Designing a nanobody against a DUF1433 domain-containing protein

The surface this nanobody covers is a set of beta strands and the loop that trails from them to the end of the chain. It belongs to a DUF1433 domain-containing protein from the Bacillus cereus group.

Target sequence: MTIIIIFFIGWCKNENNKEEEIINKAKEETIQYFKKTEGIDVTITDHEFGPKDFQTISISGYVTNDKTKEFTASVQYANNYHIGSISTTKNLELKN

Starting nanobody: EVQLVESGGGLVQAGGSLRLSCVASGINIKNGLVAWYRQPPGNERDWVATIVEGRTYYADSVKGRFTVSRDNAKNTLYLQMNSLEPEDTATYYCWDFNFNIWGQGTLVTVSS

Co-folded model of the target and the binder:
Amino acid sequence: MTIIIIFFIGWCKNENNKEEEIINKAKEETIQYFKKTEGIDVTITDHEFGPKDFQTISISGYVTNDKTKEFTASVQYANNYHIGSISTTKNLELKN
Amino acid sequence: EVQLVESGGGLVQAGGSLRLSCVASGINIKNGLVAWYRQPPGNERDWVATIVEGRTYYADSVKGRFTVSRDNAKNTLYLQMNSLEPEDTATYYCWDFNFNIWGQGTLVTVSS
Repeated sequence: MTIIIIFFIGWCKNENNKEEEIINKAKEETIQYFKKTEGIDVTITDHEFGPKDFQTISISGYVTNDKTKEFTASVQYANNYHIGSISTTKNLELKN
Repeated sequence: EVQLVESGGGLVQAGGSLRLSCVASGINIKNGLVAWYRQPPGNERDWVATIVEGRTYYADSVKGRFTVSRDNAKNTLYLQMNSLEPEDTATYYCWDFNFNIWGQGTLVTVSS
């Protein structure tokens, strides 16, 4: 068993875990933002990494009890997962 | 239907001013990242200005002459363009980053 094989496997797992960790944290921060700031429960439907230079991930979803109320939030995963911007459908108005 | 509609373009002499509007329908832009881009004739679309989190950002070529603002009650993005130059001639587009939606544009022509 060679050192090269063990190293390569470890490297591949670390890269996959890093991206998955970003996705999961961004989803968690988005759910917590809506709960804490807006007082609503949301269901996440999609994610999309932005351009590399932006270091953002878009998190899309809807209000759990009303799929017509949709949003997309931009999460700055290199800036402590700050929610930088949110667009919503017209029937979903945010207080803040 | 979700759309962004720009207006306020036209013909203006160099040194003049125009105010562009972009009305959002079907979405709320008050917490969004929204921007102005422009496409000069025969050229690619260039970034002009962005508003997000109450902060504004400008391309070097327009700093001090252009002001981006947002009226949340009207769900409208504005671009105040002062001290216009012939190089500002372009079709101006409104963009919502979060939903990746573009308007159809409004033409600004600055004559010498």

Nothing here is measured in a lab: every structure and every effect is a computed prediction. Residues are numbered sequentially along each chain, not by an antibody scheme.

At the start, the binder's CDR1 loop makes backbone-to-backbone hydrogen bonds from G26, N28, N31 and G32 to the target stretch between I86 and K90. In CDR2, E53 meets target H82 and G84, while CDR3 residues D96 to F99 lie over the strands. All mutations are in the binder, and each variant is built on and compared with the best design so far, called the reference.

1. The N31A+F99Q variant is predicted to bind the target far worse. In the reference, N31 in CDR1 rests against target I86 and hydrogen-bonds to the backbones of target I86 and N96, while F99 in CDR3 covers target F71, T72, S87 and T88. The variant gives up both that side-chain amide and the ring, and cannot be placed reliably. Either loss could be responsible, and neither mutation is kept.

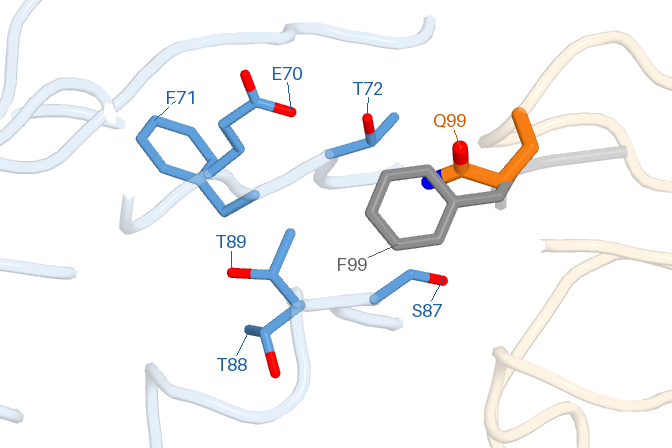
F99Q near target F71, T72, S87 and T88, with the old side chain gray, the new one orange and target residues blue. Throughout, dashed lines are the polar contacts of just the one model drawn; the description keeps to bonds found in a majority of the models.

2. With N31L, predicted affinity for the target drops sharply. Leucine is close to asparagine in size, but its side chain cannot hydrogen-bond to the backbone of target N96. No dependable complex emerges, so the importance of the polar amide is an inference.

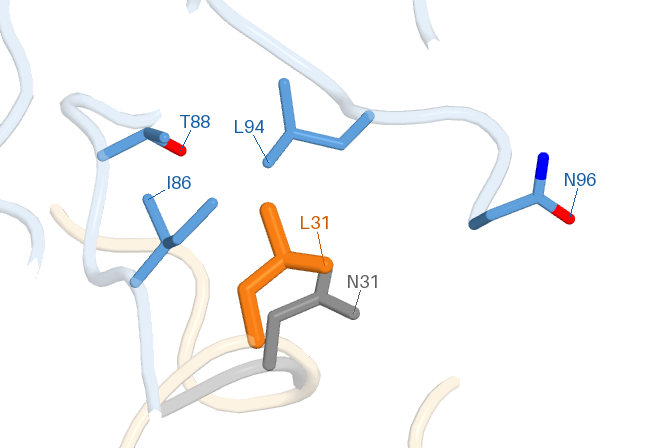
N31L laid onto the earlier design's pose, beside target I86, L94 and N96.

3. In the F97L variant, modelled recognition of the target is poorer. The ring of F97, in CDR3, lies against target S74, whereas the position of the leucine variant is uncertain. A broad, flat ring may cover this small serine better than a branched side chain can. The starting design remains the reference.

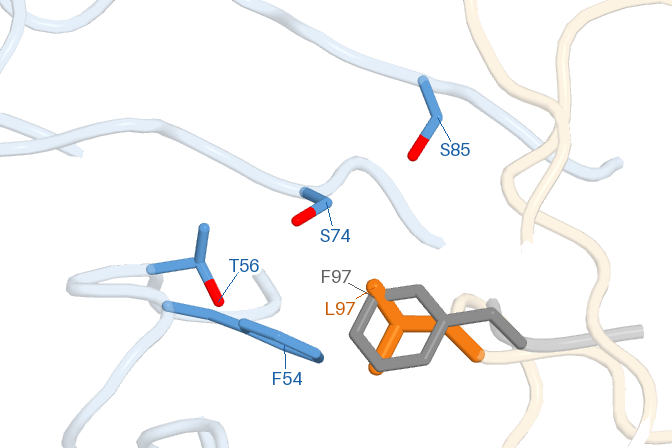
F97L with target F54, T56, S74 and S85.

4. The F97Y variant outperforms the reference in predicted binding. Tyrosine keeps the contact with target S74, adds one with target F54 and hydrogen-bonds to target T56. The only chemical addition is a hydroxyl, which plausibly suits a strand surface rich in serine and threonine. F97Y is carried forward.

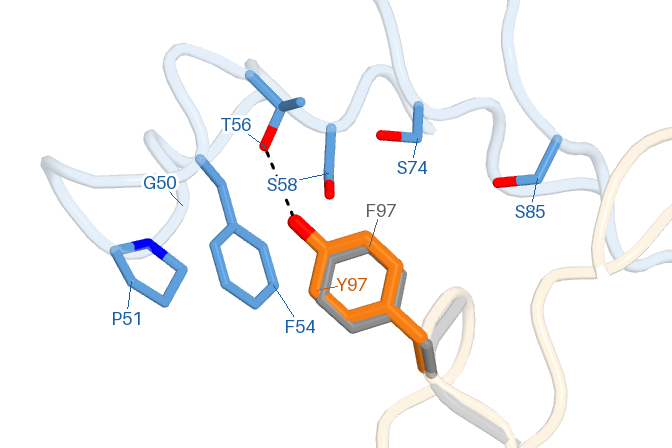
F97Y with target F54, T56, S58 and S74.

5. With N31Q, computed binding weakens greatly. Glutamine preserves the backbone pairing and side-chain contact with target I86 and reaches target L94, but the hydrogen bond to the backbone of target N96 disappears. The extra methylene may carry the amide out of position.

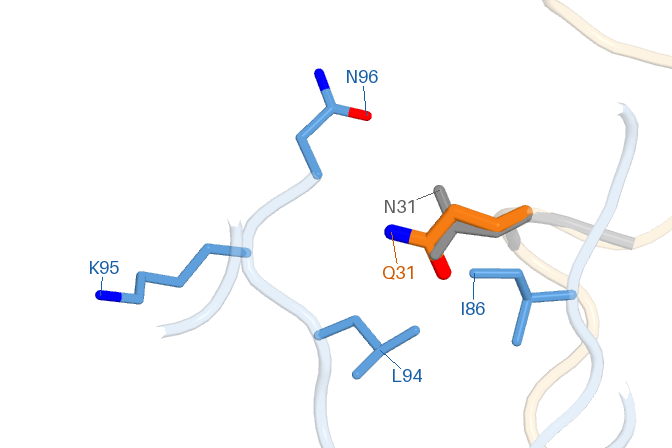
N31Q with target I86, L94, K95 and N96.

6. The N31R variant is expected to bind the target worse. Arginine keeps the contacts with target I86, lies along target L94 and N96, and hydrogen-bonds to the target's Y33. However, the bond to the target N96 backbone goes, and binder N28 loses hydrogen bonds to target T88 and the backbone of target T89 and K90. The new contacts apparently do not repay this disturbance of CDR1.

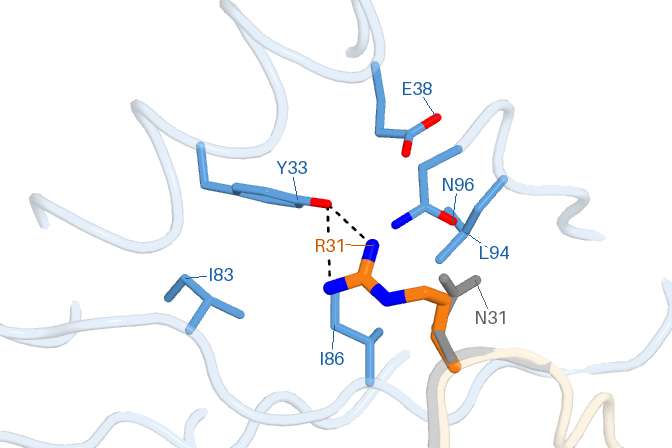
N31R with target Y33, I86, L94 and N96.

7. Given N31Y, affinity is predicted to fall steeply. Tyrosine still bonds to the backbones of target I86 and N96, but its side chain leaves I86 for target L94 and N96. Next door, binder K30 loses its hydrogen bond to the target L94 backbone. The ring may be too bulky for this close approach, and N31 stays.

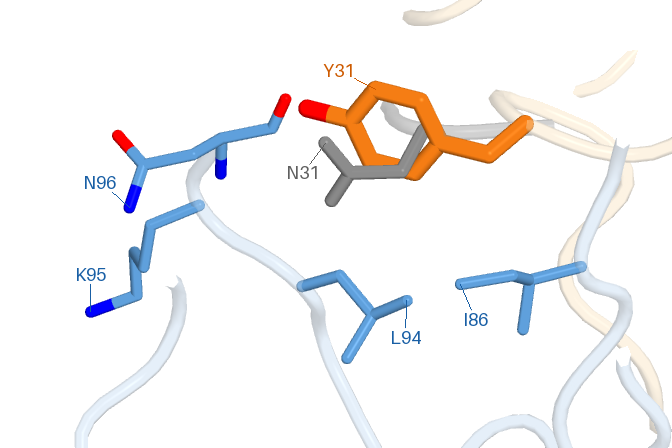
N31Y with target I86, L94, K95 and N96.

8. In the N98Q variant, predicted recognition is far poorer. N98, in CDR3, nestles among target T72, S85, I86 and S87, hydrogen-bonding to the serines and to the backbone of T72 and S85. Glutamine offers the same amide on a longer arm, yet yields no trustworthy arrangement, which suggests that space here is tight.

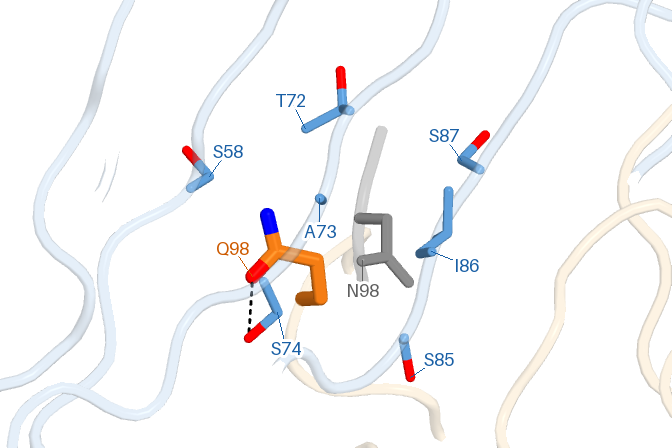
N98Q with target T72, S85, I86 and S87.

9. The N98P variant far outperforms the reference in modelled binding. Proline gives up the asparagine's hydrogen bonds but keeps its packing partners and adds target A73 and S74. The backbones of binder Y97 and F99 also gain hydrogen bonds to target S87. The compact ring probably fits the space while restricting the loop to a favorable shape. N98P joins F97Y in the reference.

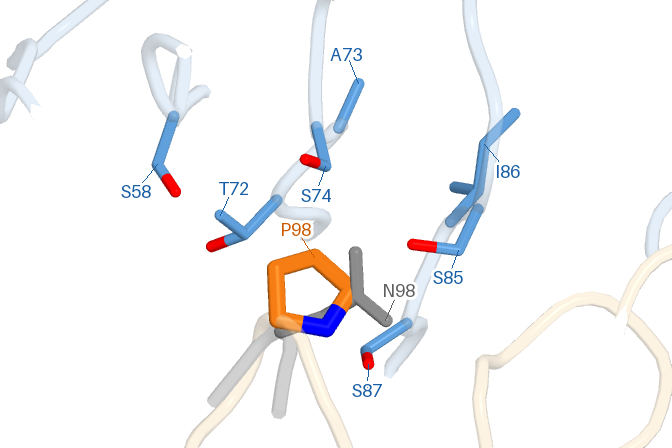
N98P with target T72, A73, S74, S85, I86 and S87.

10. With I27V+D96H, predicted binding weakens severely. I27 in CDR1 only grazes target T88, T89 and K90, while D96 in CDR3 hydrogen-bonds to target S87. The variant has no well-defined placement. Histidine might disrupt that bond, or the shorter valine might alter how CDR1 is supported, but the two effects cannot be separated.

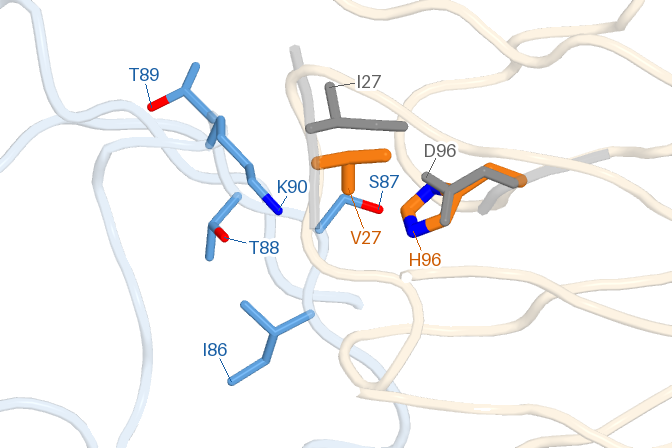
I27V+D96H laid onto the earlier design's pose, beside target S87, T88, T89 and K90.

11. The F99R variant is computed to bind far worse. F99 spreads over target F71, T72, S87 and T88, and its backbone now bonds to S87. With arginine, the complex becomes uncertain. A flexible, charged chain is probably a poor substitute for a nonpolar ring beside the target's own phenylalanine.

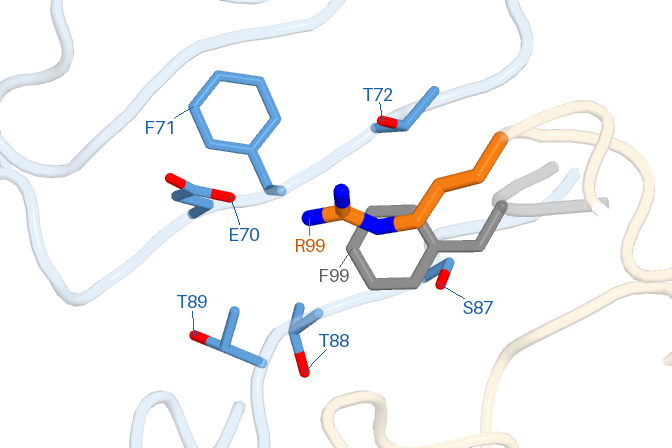
F99R with target E70, F71, T72, S87 and T88.

12. With L33Y, affinity is expected to decrease. L33 in CDR1 merely brushes target S85, whereas tyrosine settles against target F54. Binder W95 and Y97 also gain contact with F54, and Y97 with target P51. In exchange, binder N28 no longer leans on target K90, and Y97 loses its backbone bond to target S87. The losses seem to outweigh the added packing, and the reference is unchanged.

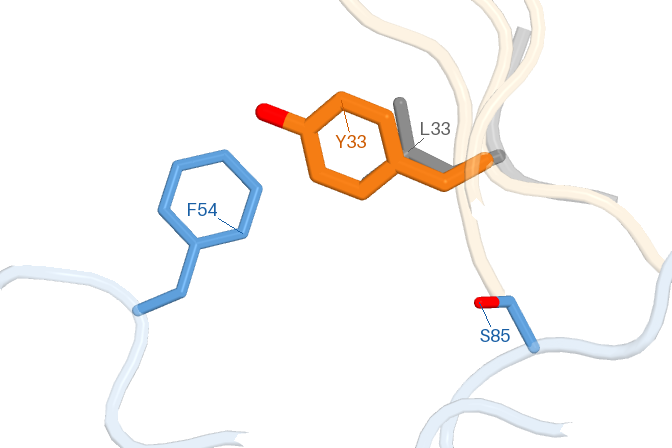
L33Y with target F54 and S85.

13. In the Y97S+P98F variant, modelled recognition is much poorer. In the reference, Y97 touches target S74 and bonds through its backbone to target S87, while P98 sits against the strands bearing both residues. The variant cannot be positioned with confidence. Serine removes a ring and phenylalanine adds bulk where room seems scarce, so either could do the damage.

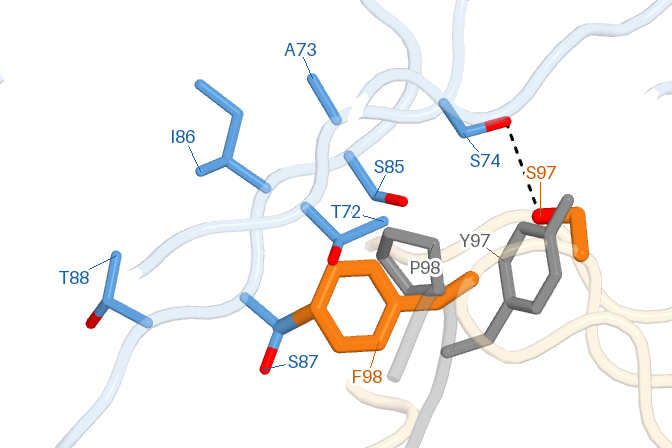
Y97S+P98F with target T72, A73, S74, S85 and S87.

14. The F99T variant falls far short of the reference in predicted binding. Threonine is small and partly polar, and probably cannot span the patch that phenylalanine covers, from target F71 and T72 across to S87 and T88. There is no reliable bound structure in which to check this.

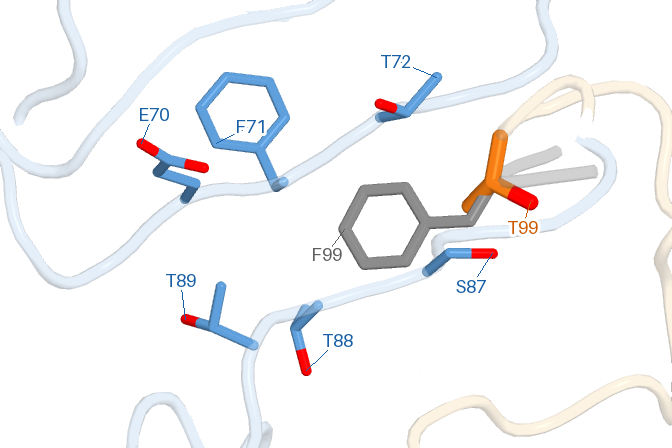
F99T with target F71, T72, S87 and T88.

15. With D96N+F99I, computed binding weakens greatly. Binder N96 still hydrogen-bonds to target S87, but I99 touches only that serine, giving up target F71, T72 and T88. Binder positions 97 and 99 lose their backbone bonds to S87, binder G26 its pairing with target K90, and binder E53 its packing against target H82. Binder W95 and Y97 gain contact with target F54, and Y97 a bond to target T56, evidently not enough. Blaming the missing ring fits the other changes at 99, although D96N may contribute.

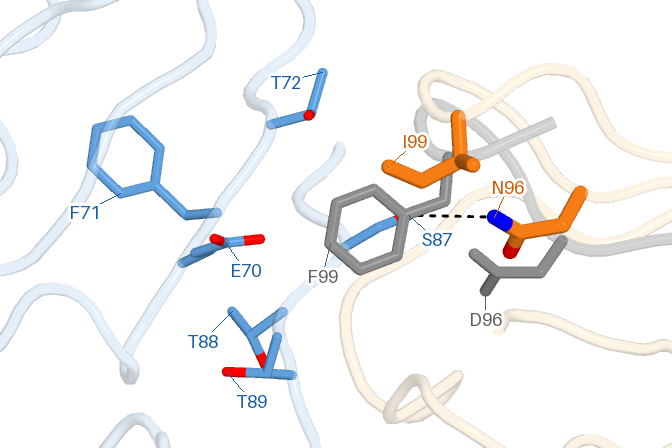
D96N+F99I with target F71, T72, S87 and T88.

16. The L33Y+V34N variant is predicted to bind the target better. As with L33Y alone, binder Y33, W95 and Y97 gather around target F54, and Y97 reaches target P51 while losing its backbone bond to target S87. This time binder N28 stays against target K90. Comparison with variant 12 shows that V34N makes the difference when Y33 is present. Yet position 34 in CDR1 has no steady target contact before or after, so its effect is presumably indirect, perhaps through loop shape. Both mutations are carried forward.

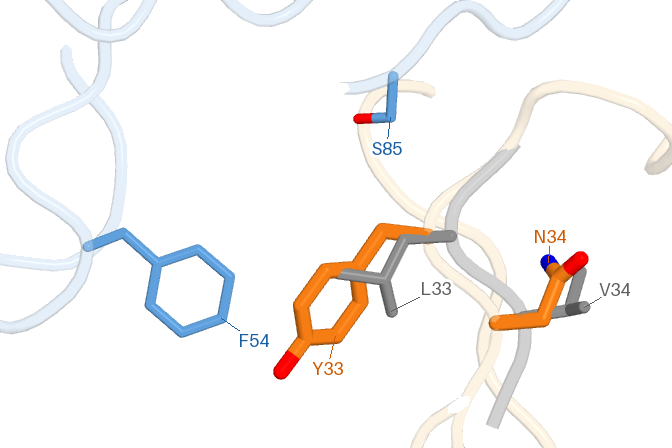
L33Y+V34N with target F54 and S85.

17. Given N31E+D96E, predicted affinity drops sharply. Binder N31 engages target I86 and the target N96 backbone, and binder D96 bonds to target S87. Both side chains grow longer, and position 31 also gains a negative charge. Either change could upset these close contacts, but the complex is too uncertain to tell.

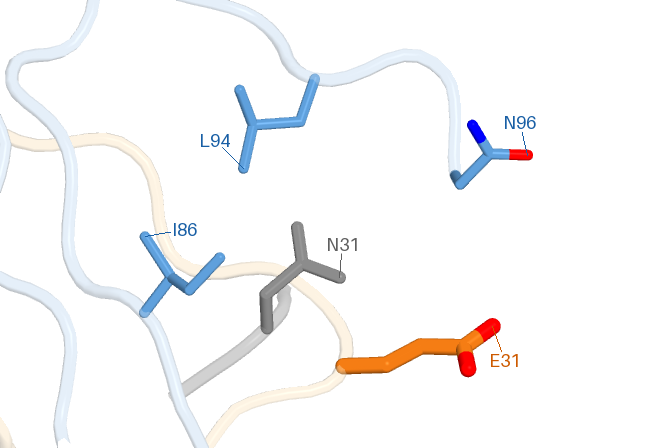
N31E laid onto the earlier design's pose, beside target I86, L94 and N96.

18. In the N28V+P98Y variant, computed recognition is far poorer. N28 in CDR1 pairs with target T88, hydrogen-bonds to the backbone of target T89 and L92, and rests on target K90. Valine has no polar side chain to offer, and tyrosine is much larger than the proline seated against the target strands. No credible placement results, and neither mutation can be singled out.

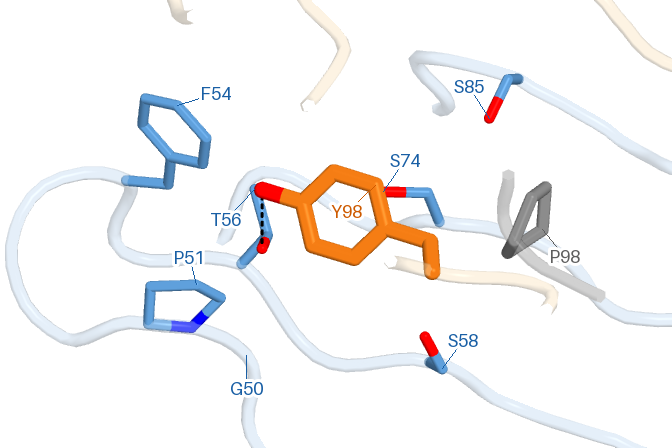
P98Y with target F54, T56, S58, S74 and S85.

19. The P98L variant trails the reference by a wide margin in predicted binding. Proline fits against target T72 to S74 and S85 to S87, while leucine leaves the binding mode unresolved. Being nonpolar is therefore not sufficient here, and proline's compactness or backbone restraint probably matters. P98 stays.

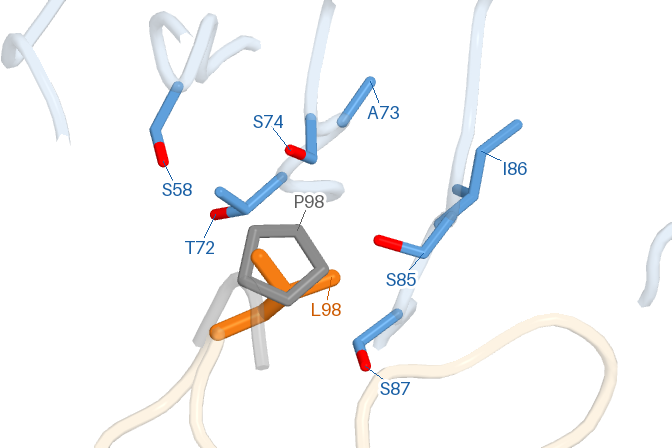
P98L with target T72, A73, S74, S85, I86 and S87.

The best design overall is variant 16, which carries L33Y+V34N+F97Y+N98P. It is predicted to bind far better than the starting nanobody, and its interface is modelled with confidence.

Final nanobody: EVQLVESGGGLVQAGGSLRLSCVASGINIKNGYNAWYRQPPGNERDWVATIVEGRTYYADSVKGRFTVSRDNAKNTLYLQMNSLEPEDTATYYCWDYPFNIWGQGTLVTVSS

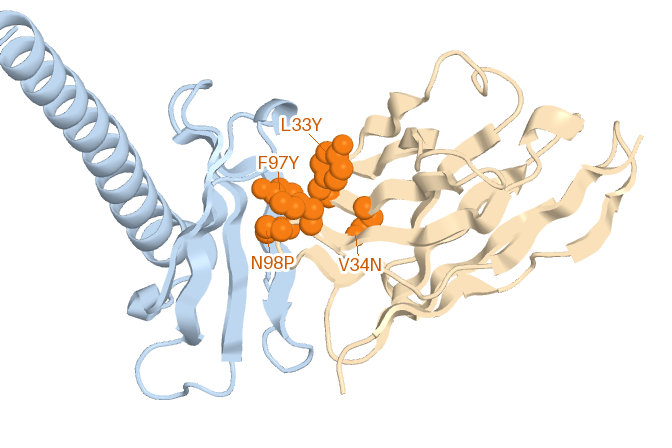
The whole final complex, with the target pale blue, the binder pale orange and side chains that differ from the start as orange spheres.

The predictions favor a binder whose CDR1 follows the target's last strand and terminal loop. Binder G26, N28, N31 and G32 supply backbone pairing, and K30 forms a salt bridge with target E93 in the final model. Position 31 favors asparagine's short amide over every replacement tried. Binder E53 and D96 add hydrogen bonds to target H82 and S87, though neither is tested alone.

Over the strands, the favored CDR3 pattern is tyrosine, proline, phenylalanine. Binder Y97 offers a ring to target P51, F54 and S74 and hydrogen bonds to target T56 and S58. Binder P98 provides a compact, rigid center, and F99 covers the patch around target F71. Binder Y33 joins W95 against target F54, but is favored only with N34 beside it.

The predictions argue against longer or nonpolar side chains at binder position 31, larger ones at 98, and loss of the aromatic ring at 97 or 99. They also counsel caution about new contacts that come at the expense of CDR1's existing hold on the target.